The target was a four helix bundle protein from a Chloroflexota bacterium.

Target sequence: MYQKALFLYDLTWEDCGHLLKDRRGKEVAAQLIRSVGAISANIEEGYGRGYGKDYAYRLRIAQGEARESRGWYWRGRKLLPAEVLDHRLKLLSEIVAMLVPNIKKQRNYKSK

Starting minibinder: MDEAILREIVRRYRAVKAGGGRFTPRDKHRFVVLISKVLPADAREIGNDADLERVLRKVERIARARRAA

Predicted starting complex, target first:
Amino acid sequence: MYQKALFLYDLTWEDCGHLLKDRRGKEVAAQLIRSVGAISANIEEGYGRGYGKDYAYRLRIAQGEARESRGWYWRGRKLLPAEVLDHRLKLLSEIVAMLVPNIKKQRNYKSK
Amino acid sequence: MDEAILREIVRRYRAVKAGGGRFTPRDKHRFVVLISKVLPADAREIGNDADLERVLRKVERIARARRAA
Repeated sequence: MYQKALFLYDLTWEDCGHLLKDRRGKEVAAQLIRSVGAISANIEEGYGRGYGKDYAYRLRIAQGEARESRGWYWRGRKLLPAEVLDHRLKLLSEIVAMLVPNIKKQRNYKSK
Repeated sequence: MDEAILREIVRRYRAVKAGGGRFTPRDKHRFVVLISKVLPADAREIGNDADLERVLRKVERIARARRAA
């Protein structure tokens, strides 16, 4: 999930360049840079804090950011090629799906 | 299948390999767009650099086979 979030950020960076060509895309681009970047950033922060409930909390934030990112891609749909939008939405759905079992695993983690 | 797009993908991939083999964000974006036009199912499965490399090698194989025909 972390490597997928980093790969997505590189794609989002380029997508924002295209979105910024239209004044209506400015807000979408600003929100995507923040929300997609927050996915990997919260995974990083959780990992640095250790395992268990602290990591689960950060992973829940990352999941919220991934769901928000899908929303912003959809809002920008008319400014993106259909195949680009489809790829990004699928990638974000995969990230959300990968976060669910990891959150559950970390919530159930027991330190010795 | 668009032969001109296949050749464009191969040409760009060879340039990446000649330049050290690292994908810039612009490379990643361009390859996903181009691959979507010739191998849409494979493009949908690209989620990291390894996926991208695997699909690009598949495109090279297809292009080579078409030249031999």

Every structure here was computed, and every verdict on binding is a prediction from a modeled interface rather than a measurement.

## Step 1: V32K + R44Q

Binder V32, in helix 2, rested against target H87. Binder R44, in helix 3, lay against target K90 and made a backbone hydrogen bond with it. With V32K + R44Q, predicted affinity worsened sharply, and the complex could not be modeled reliably. A charge replacing a nonpolar contact could have been responsible, as could the loss of the arginine.

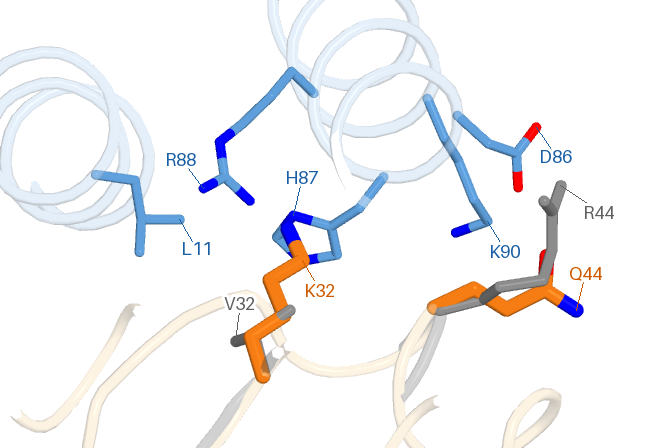
V32K + R44Q overlaid on the parent's pose near target H87 and K90, with old side chains gray, new ones orange and target residues blue. These views use one predicted model apiece and draw its polar contacts as dashes; some don't hold up in repeat predictions, and the text doesn't count them.

## Step 2: I46T + N48A

In the binder loop after helix 3, I46 leaned on target F7 and formed a backbone hydrogen bond with target H87, while N48 only grazed F7. I46T + N48A came out as probably far looser than the parent, with no dependable placement. Threonine offers an aromatic ring less nonpolar surface than isoleucine does, a plausible cause, though N48A may have contributed.

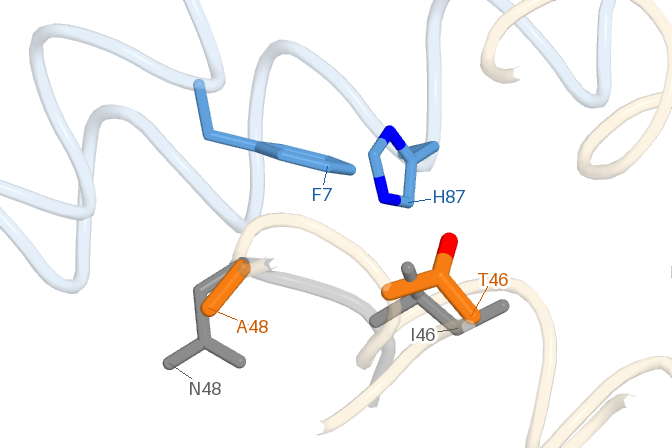
I46T + N48A overlaid on the parent's pose, beside target F7 and H87.

## Step 3: R44D

This change reversed the charge at binder R44, the neighbor of target K90. When R44D went in, predicted affinity fell steeply and the binding mode became uncertain. Aspartate might seem a natural partner for lysine, but target D86 was also nearby, and a short acidic side chain may have been repelled by it.

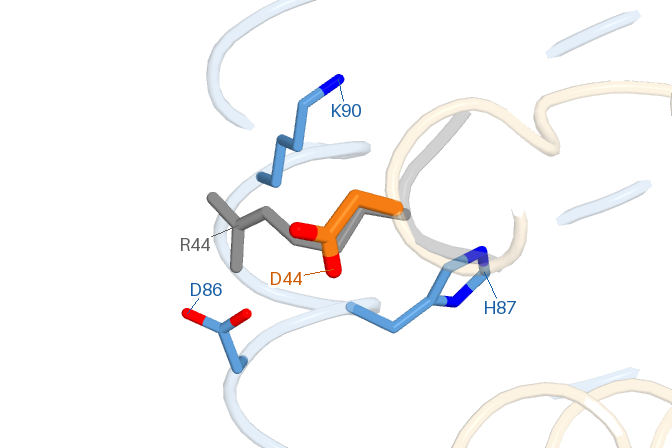
R44D overlaid on the parent's pose, near target D86, H87 and K90.

## Step 4: V32I + N48S

Binder V32 touched target H87, and binder N48 skimmed target F7. Applied to the parent, V32I + N48S favored binding in the model, and this design became the new parent.

I32 kept H87 and also reached target F7 and L11. S48 remained marginal, and binder R44 lost its backbone hydrogen bond to target K90. The contacts suggested that isoleucine's extra carbon filled out a hydrophobic patch, although neither change was tested alone.

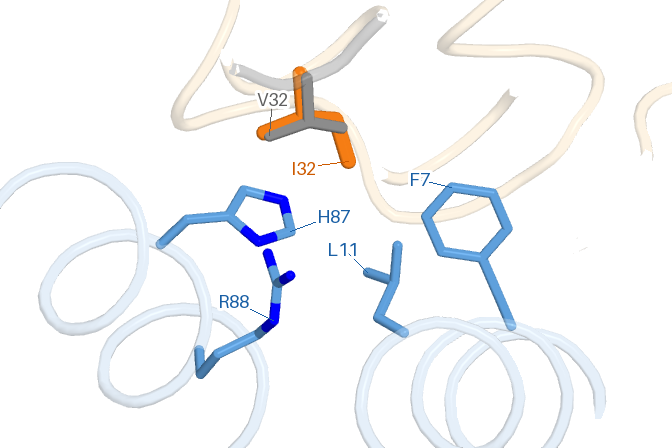
V32I among target F7, L11, H87 and R88.

## Step 5: K28W

Binder K28, in helix 2, lay along target F7 and formed a salt bridge with target D10. The binder bearing K28W was predicted to underperform the parent badly, and had no trustworthy pose. Lysine can serve both neighbors, offering its carbon chain to the ring and its charge to the acid. Tryptophan cannot make that salt bridge and may also have been too bulky.

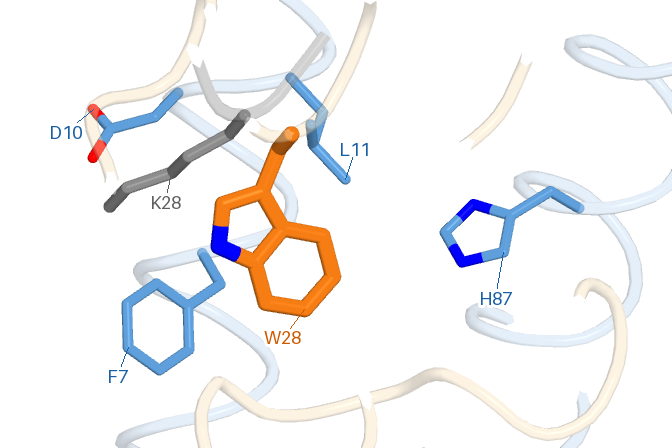
K28W near target F7, D10, L11 and H87.

## Step 6: R44K

Binder R44 still sat against target K90. With R44K, predicted affinity was essentially maintained, and the parent was kept. K44 made the same contact. Set beside R44D, this suggested that a long, positive side chain suited the position and that arginine's particular head group was dispensable.

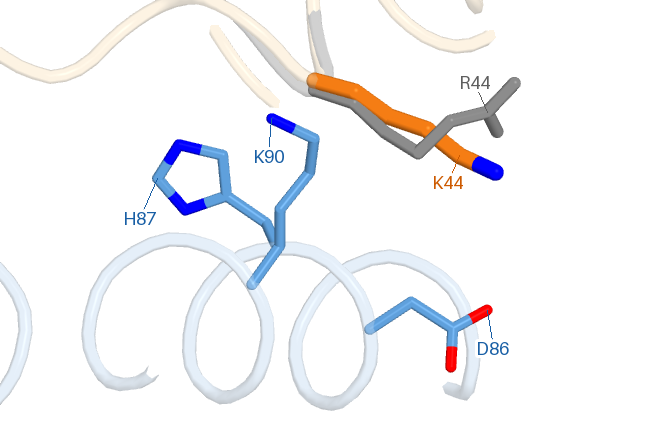
R44K beside target D86, H87 and K90.

## Step 7: V33K

Binder V33, in helix 2, lightly brushed target E83 and V84. V33K was judged probably looser than the parent. K33 found no stable partner, despite the nearby acid. Binder S36 lost its contact with target E83, while binder H29 gained a hydrogen bond to target D15. The flexible lysine probably disturbed this edge of the interface without earning a salt bridge in return.

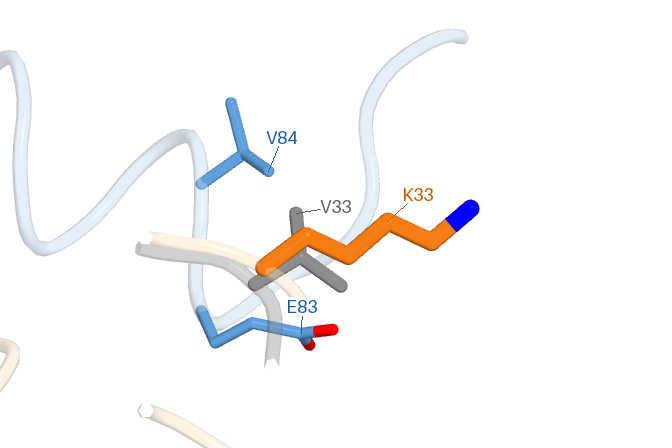
V33K near target E83 and V84.

## Step 8: K28P + R44N

Binder K28 engaged target F7 and D10, and binder R44 met target K90. Putting in K28P + R44N lowered predicted affinity a great deal.

P28 still touched F7 and N44 still touched K90, but the salt bridge was gone. Binder P25 also came away from target D10 and E14, while binder R26 settled against E14. Proline, lacking a backbone NH, may have distorted the start of helix 2, though the charge lost at position 44 could also have mattered.

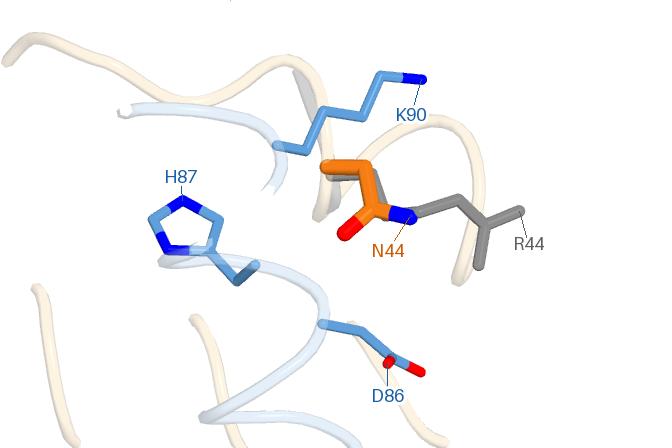
R44N, one of the paired changes, near target D86, H87 and K90.

## Step 9: H29Y

Binder H29, in helix 2, rested on target E14. H29Y favored binding in the prediction and was carried forward into the parent. Y29 kept E14, extended to target H18 and V84, and hydrogen-bonded to H18. The longer side chain seemed to suit this mixed surface, its ring covering nonpolar atoms while its hydroxyl could reach a polar partner.

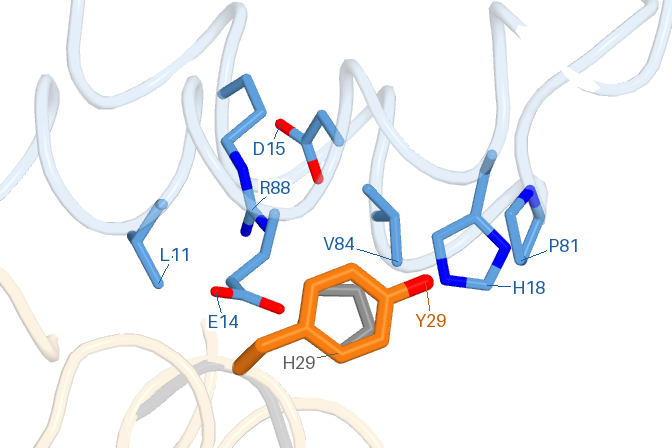
H29Y among target L11, E14, H18 and V84.

## Step 10: E45A

Binder E45, in helix 3, formed a salt bridge with target K90 but also lay close to the like charge of target E94. The binder bearing E45A was predicted to perform much like the parent, which stayed in place. A45 made no lasting contact. Attraction and repulsion may have roughly canceled, or the exposed salt bridge may have been worth little.

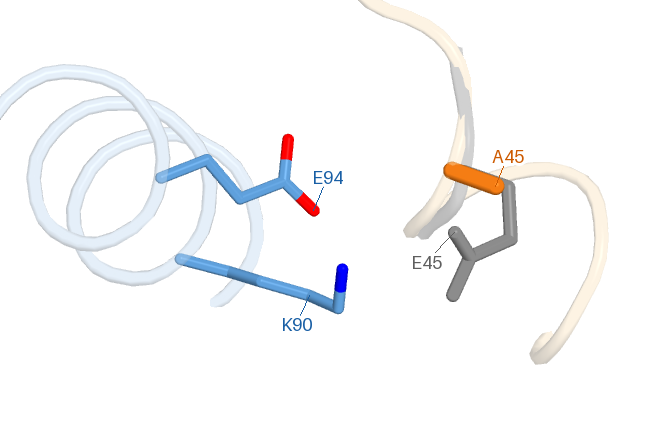
E45A near target K90 and E94.

## Step 11: G47F

Binder G47, in the loop, made only glancing contact with target Q3, K4, F7 and L91. With G47F, predicted affinity improved, and the variant became the parent.

F47 nestled against target K4, K90, L91 and E94, and binder E45 no longer sat close to E94. Those residues look mostly charged on paper, but their carbon chains, together with the leucine, can line a shelf for an aromatic ring. Phenylalanine probably filled space that glycine had left empty.

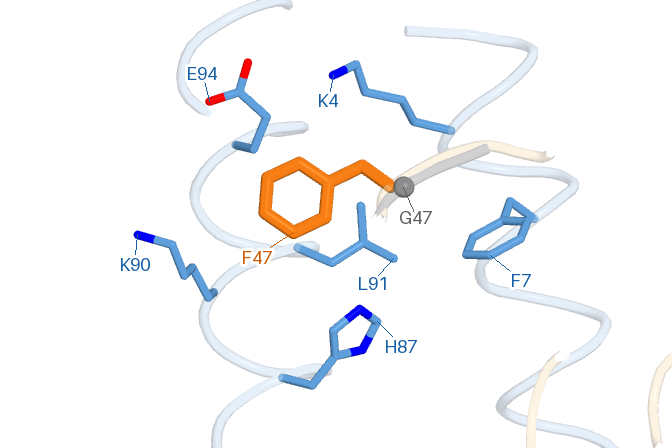
G47F among target K4, K90, L91 and E94.

## Step 12: K28R + A43L

Binder K28 contacted target F7 and paired with target D10, while binder A43, in helix 3, just reached target H87. K28R + A43L registered as probably much looser than the parent, and no convincing complex emerged. Arginine preserved the charge, so its broader head, the bulk of the leucine, or both may have spoiled the fit.

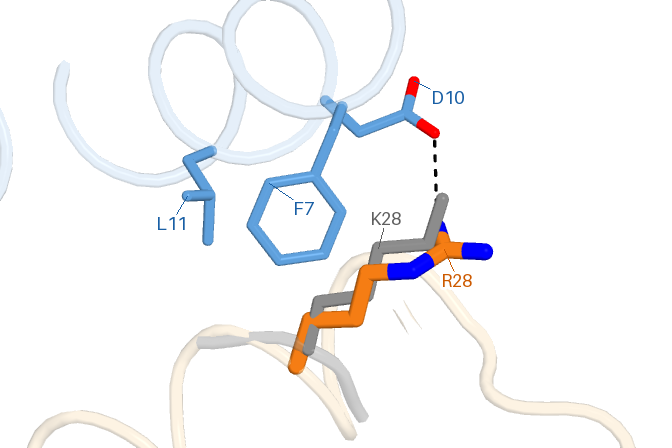
K28R, one of the paired changes, near target F7, D10 and L11.

## Step 13: F47M

Binder F47 occupied the shelf formed by target K4, K90, L91 and E94. With F47M in its place, predicted affinity fell. M47 touched the same residues, so the identity of the contacts did not explain the loss. A flat, rigid ring may simply have covered that surface better than a flexible chain.

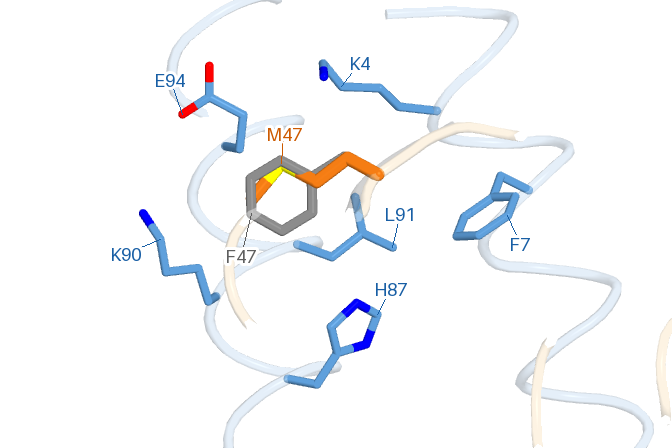
F47M among target K4, K90, L91 and E94.

## Step 14: A43L

Binder A43, at the fringe of target H87, was now changed alone. Applied to the parent, A43L disfavored binding in the model. L43 made fuller contact with H87, but perhaps crowded a residue that binder I32 and I46 also used. The loss was smaller than in step 12, suggesting that K28R had added a cost of its own there.

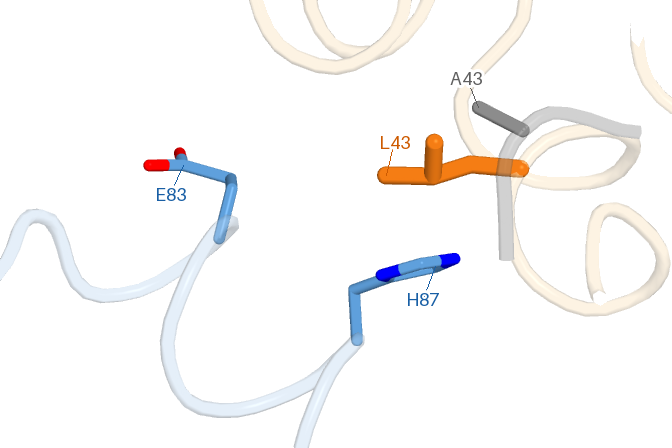
A43L near target E83 and H87.

## Step 15: Y29K + S48A

Binder Y29 spanned target E14, H18 and V84, with its hydrogen bond to H18, and binder S48 skimmed target F7. The binder bearing Y29K + S48A was predicted to fall far short of the parent and could not be placed with confidence. Losing the ring seemed the likelier cause, even with acids nearby for lysine, but S48A was never tried alone.

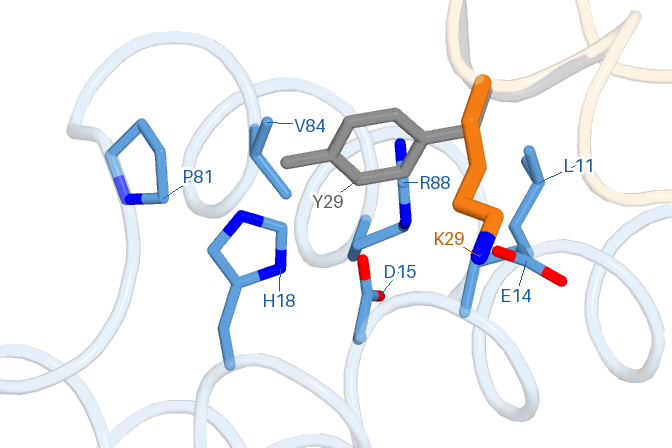
Y29K, one of the paired changes, overlaid on the parent's pose near target E14, D15, H18 and V84.

## Step 16: I46L + S48W

Binder I46 held target F7 with its side chain and target H87 through its backbone, while binder S48 was peripheral. With I46L + S48W, predicted affinity worsened greatly. The binder shifted position, and neither new residue kept a consistent hold on the target. Leucine's different branching or tryptophan's size may have unseated the loop.

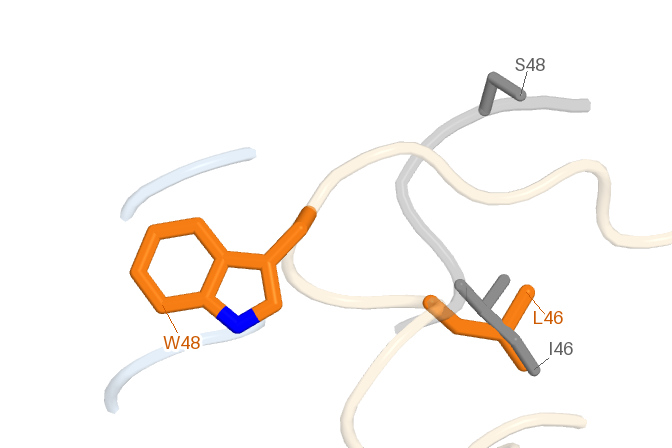
I46L + S48W, with the parent laid onto the new pose and no target residue close enough to be drawn.

## Step 17: E45D + I46Q

Binder E45 lay against target K90, next to binder I46 and its contacts with target F7 and H87. E45D + I46Q came out as probably far looser than the parent, with its placement unresolved. Since position 45 had tolerated alanine, suspicion fell mainly on putting polar glutamine against F7, though aspartate could also have unsettled the end of helix 3.

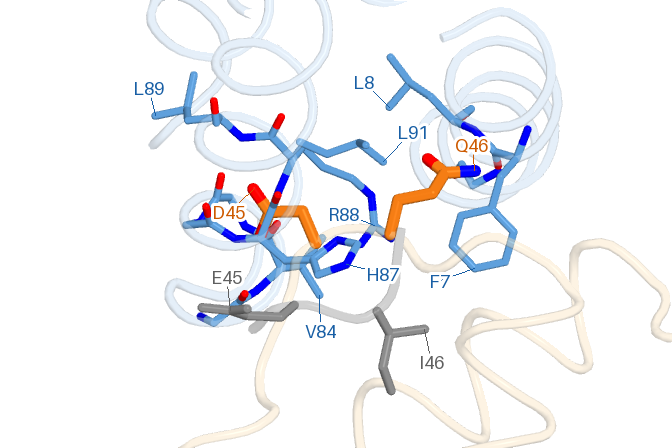
E45D + I46Q overlaid on the parent's pose, near target F7, L11, H87 and L91.

## Step 18: Y29T + S36V

In binder helix 2, Y29 bridged target E14, H18 and V84, and S36 lightly touched target E83. When Y29T + S36V went in, predicted affinity dropped. T29 only grazed target L11, E14 and R88, and V36 had no regular partner. Threonine has a hydroxyl but was evidently too short to reach target H18, which may account for part of the decline.

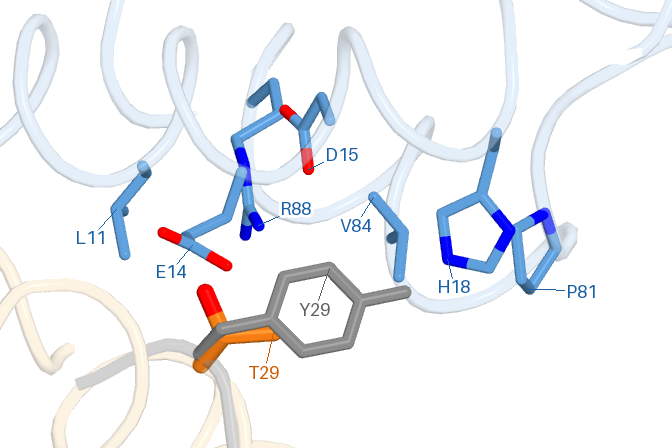
Y29T, one of the paired changes, near target L11, E14, H18 and R88.

## Step 19: R26Q + F47I

Binder R26, in helix 2, brushed target E14, and binder F47 sat on its shelf around target L91. R26Q + F47I strongly disfavored binding in the prediction, leaving no reliable pose. Like methionine, isoleucine may have been a poor substitute for the ring, but removing a positive charge near E14 could have hurt as well.

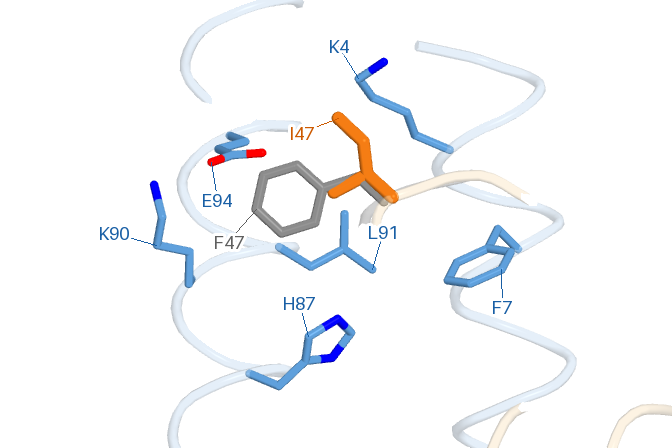
F47I, one of the paired changes, near target K4, K90, L91 and E94.

## What the predictions favored

The best design was the parent from step 11, carrying H29Y + V32I + G47F + N48S. It had a confidently modeled interface and was predicted to bind far better than the starting minibinder.

Final sequence: MDEAILREIVRRYRAVKAGGGRFTPRDKYRFIVLISKVLPADAREIFSDADLERVLRKVERIARARRAA

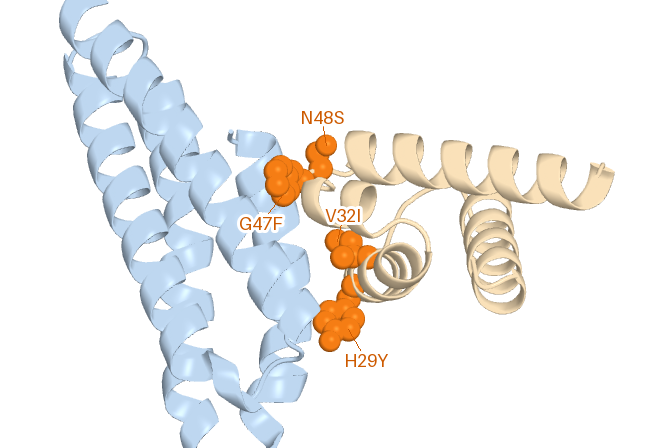
The final complex, with the target pale blue, the binder pale orange and side chains that differ from the start as orange spheres.

The predictions favored a snug nonpolar center, with isoleucine at binder positions 32 and 46 against target F7 and H87, and I32 also reaching target L11. Aromatic rings did best on either side: binder Y29 toward target E14, H18 and V84, and binder F47 on the shelf of target K4, K90, L91 and E94. Binder K28 supplied the salt bridge to target D10, with binder P25 resting alongside. Binder position 44 accepted arginine or lysine, position 43 did better small, and the salt bridge from position 45 was expendable.

The models argued against an acid at binder position 44, lysine at 33, leucine at 43, and giving up either aromatic ring. Every variant that replaced binder K28 or I46 was also predicted to bind far more weakly, although most carried a second change, so both residues are best kept without being proven irreplaceable.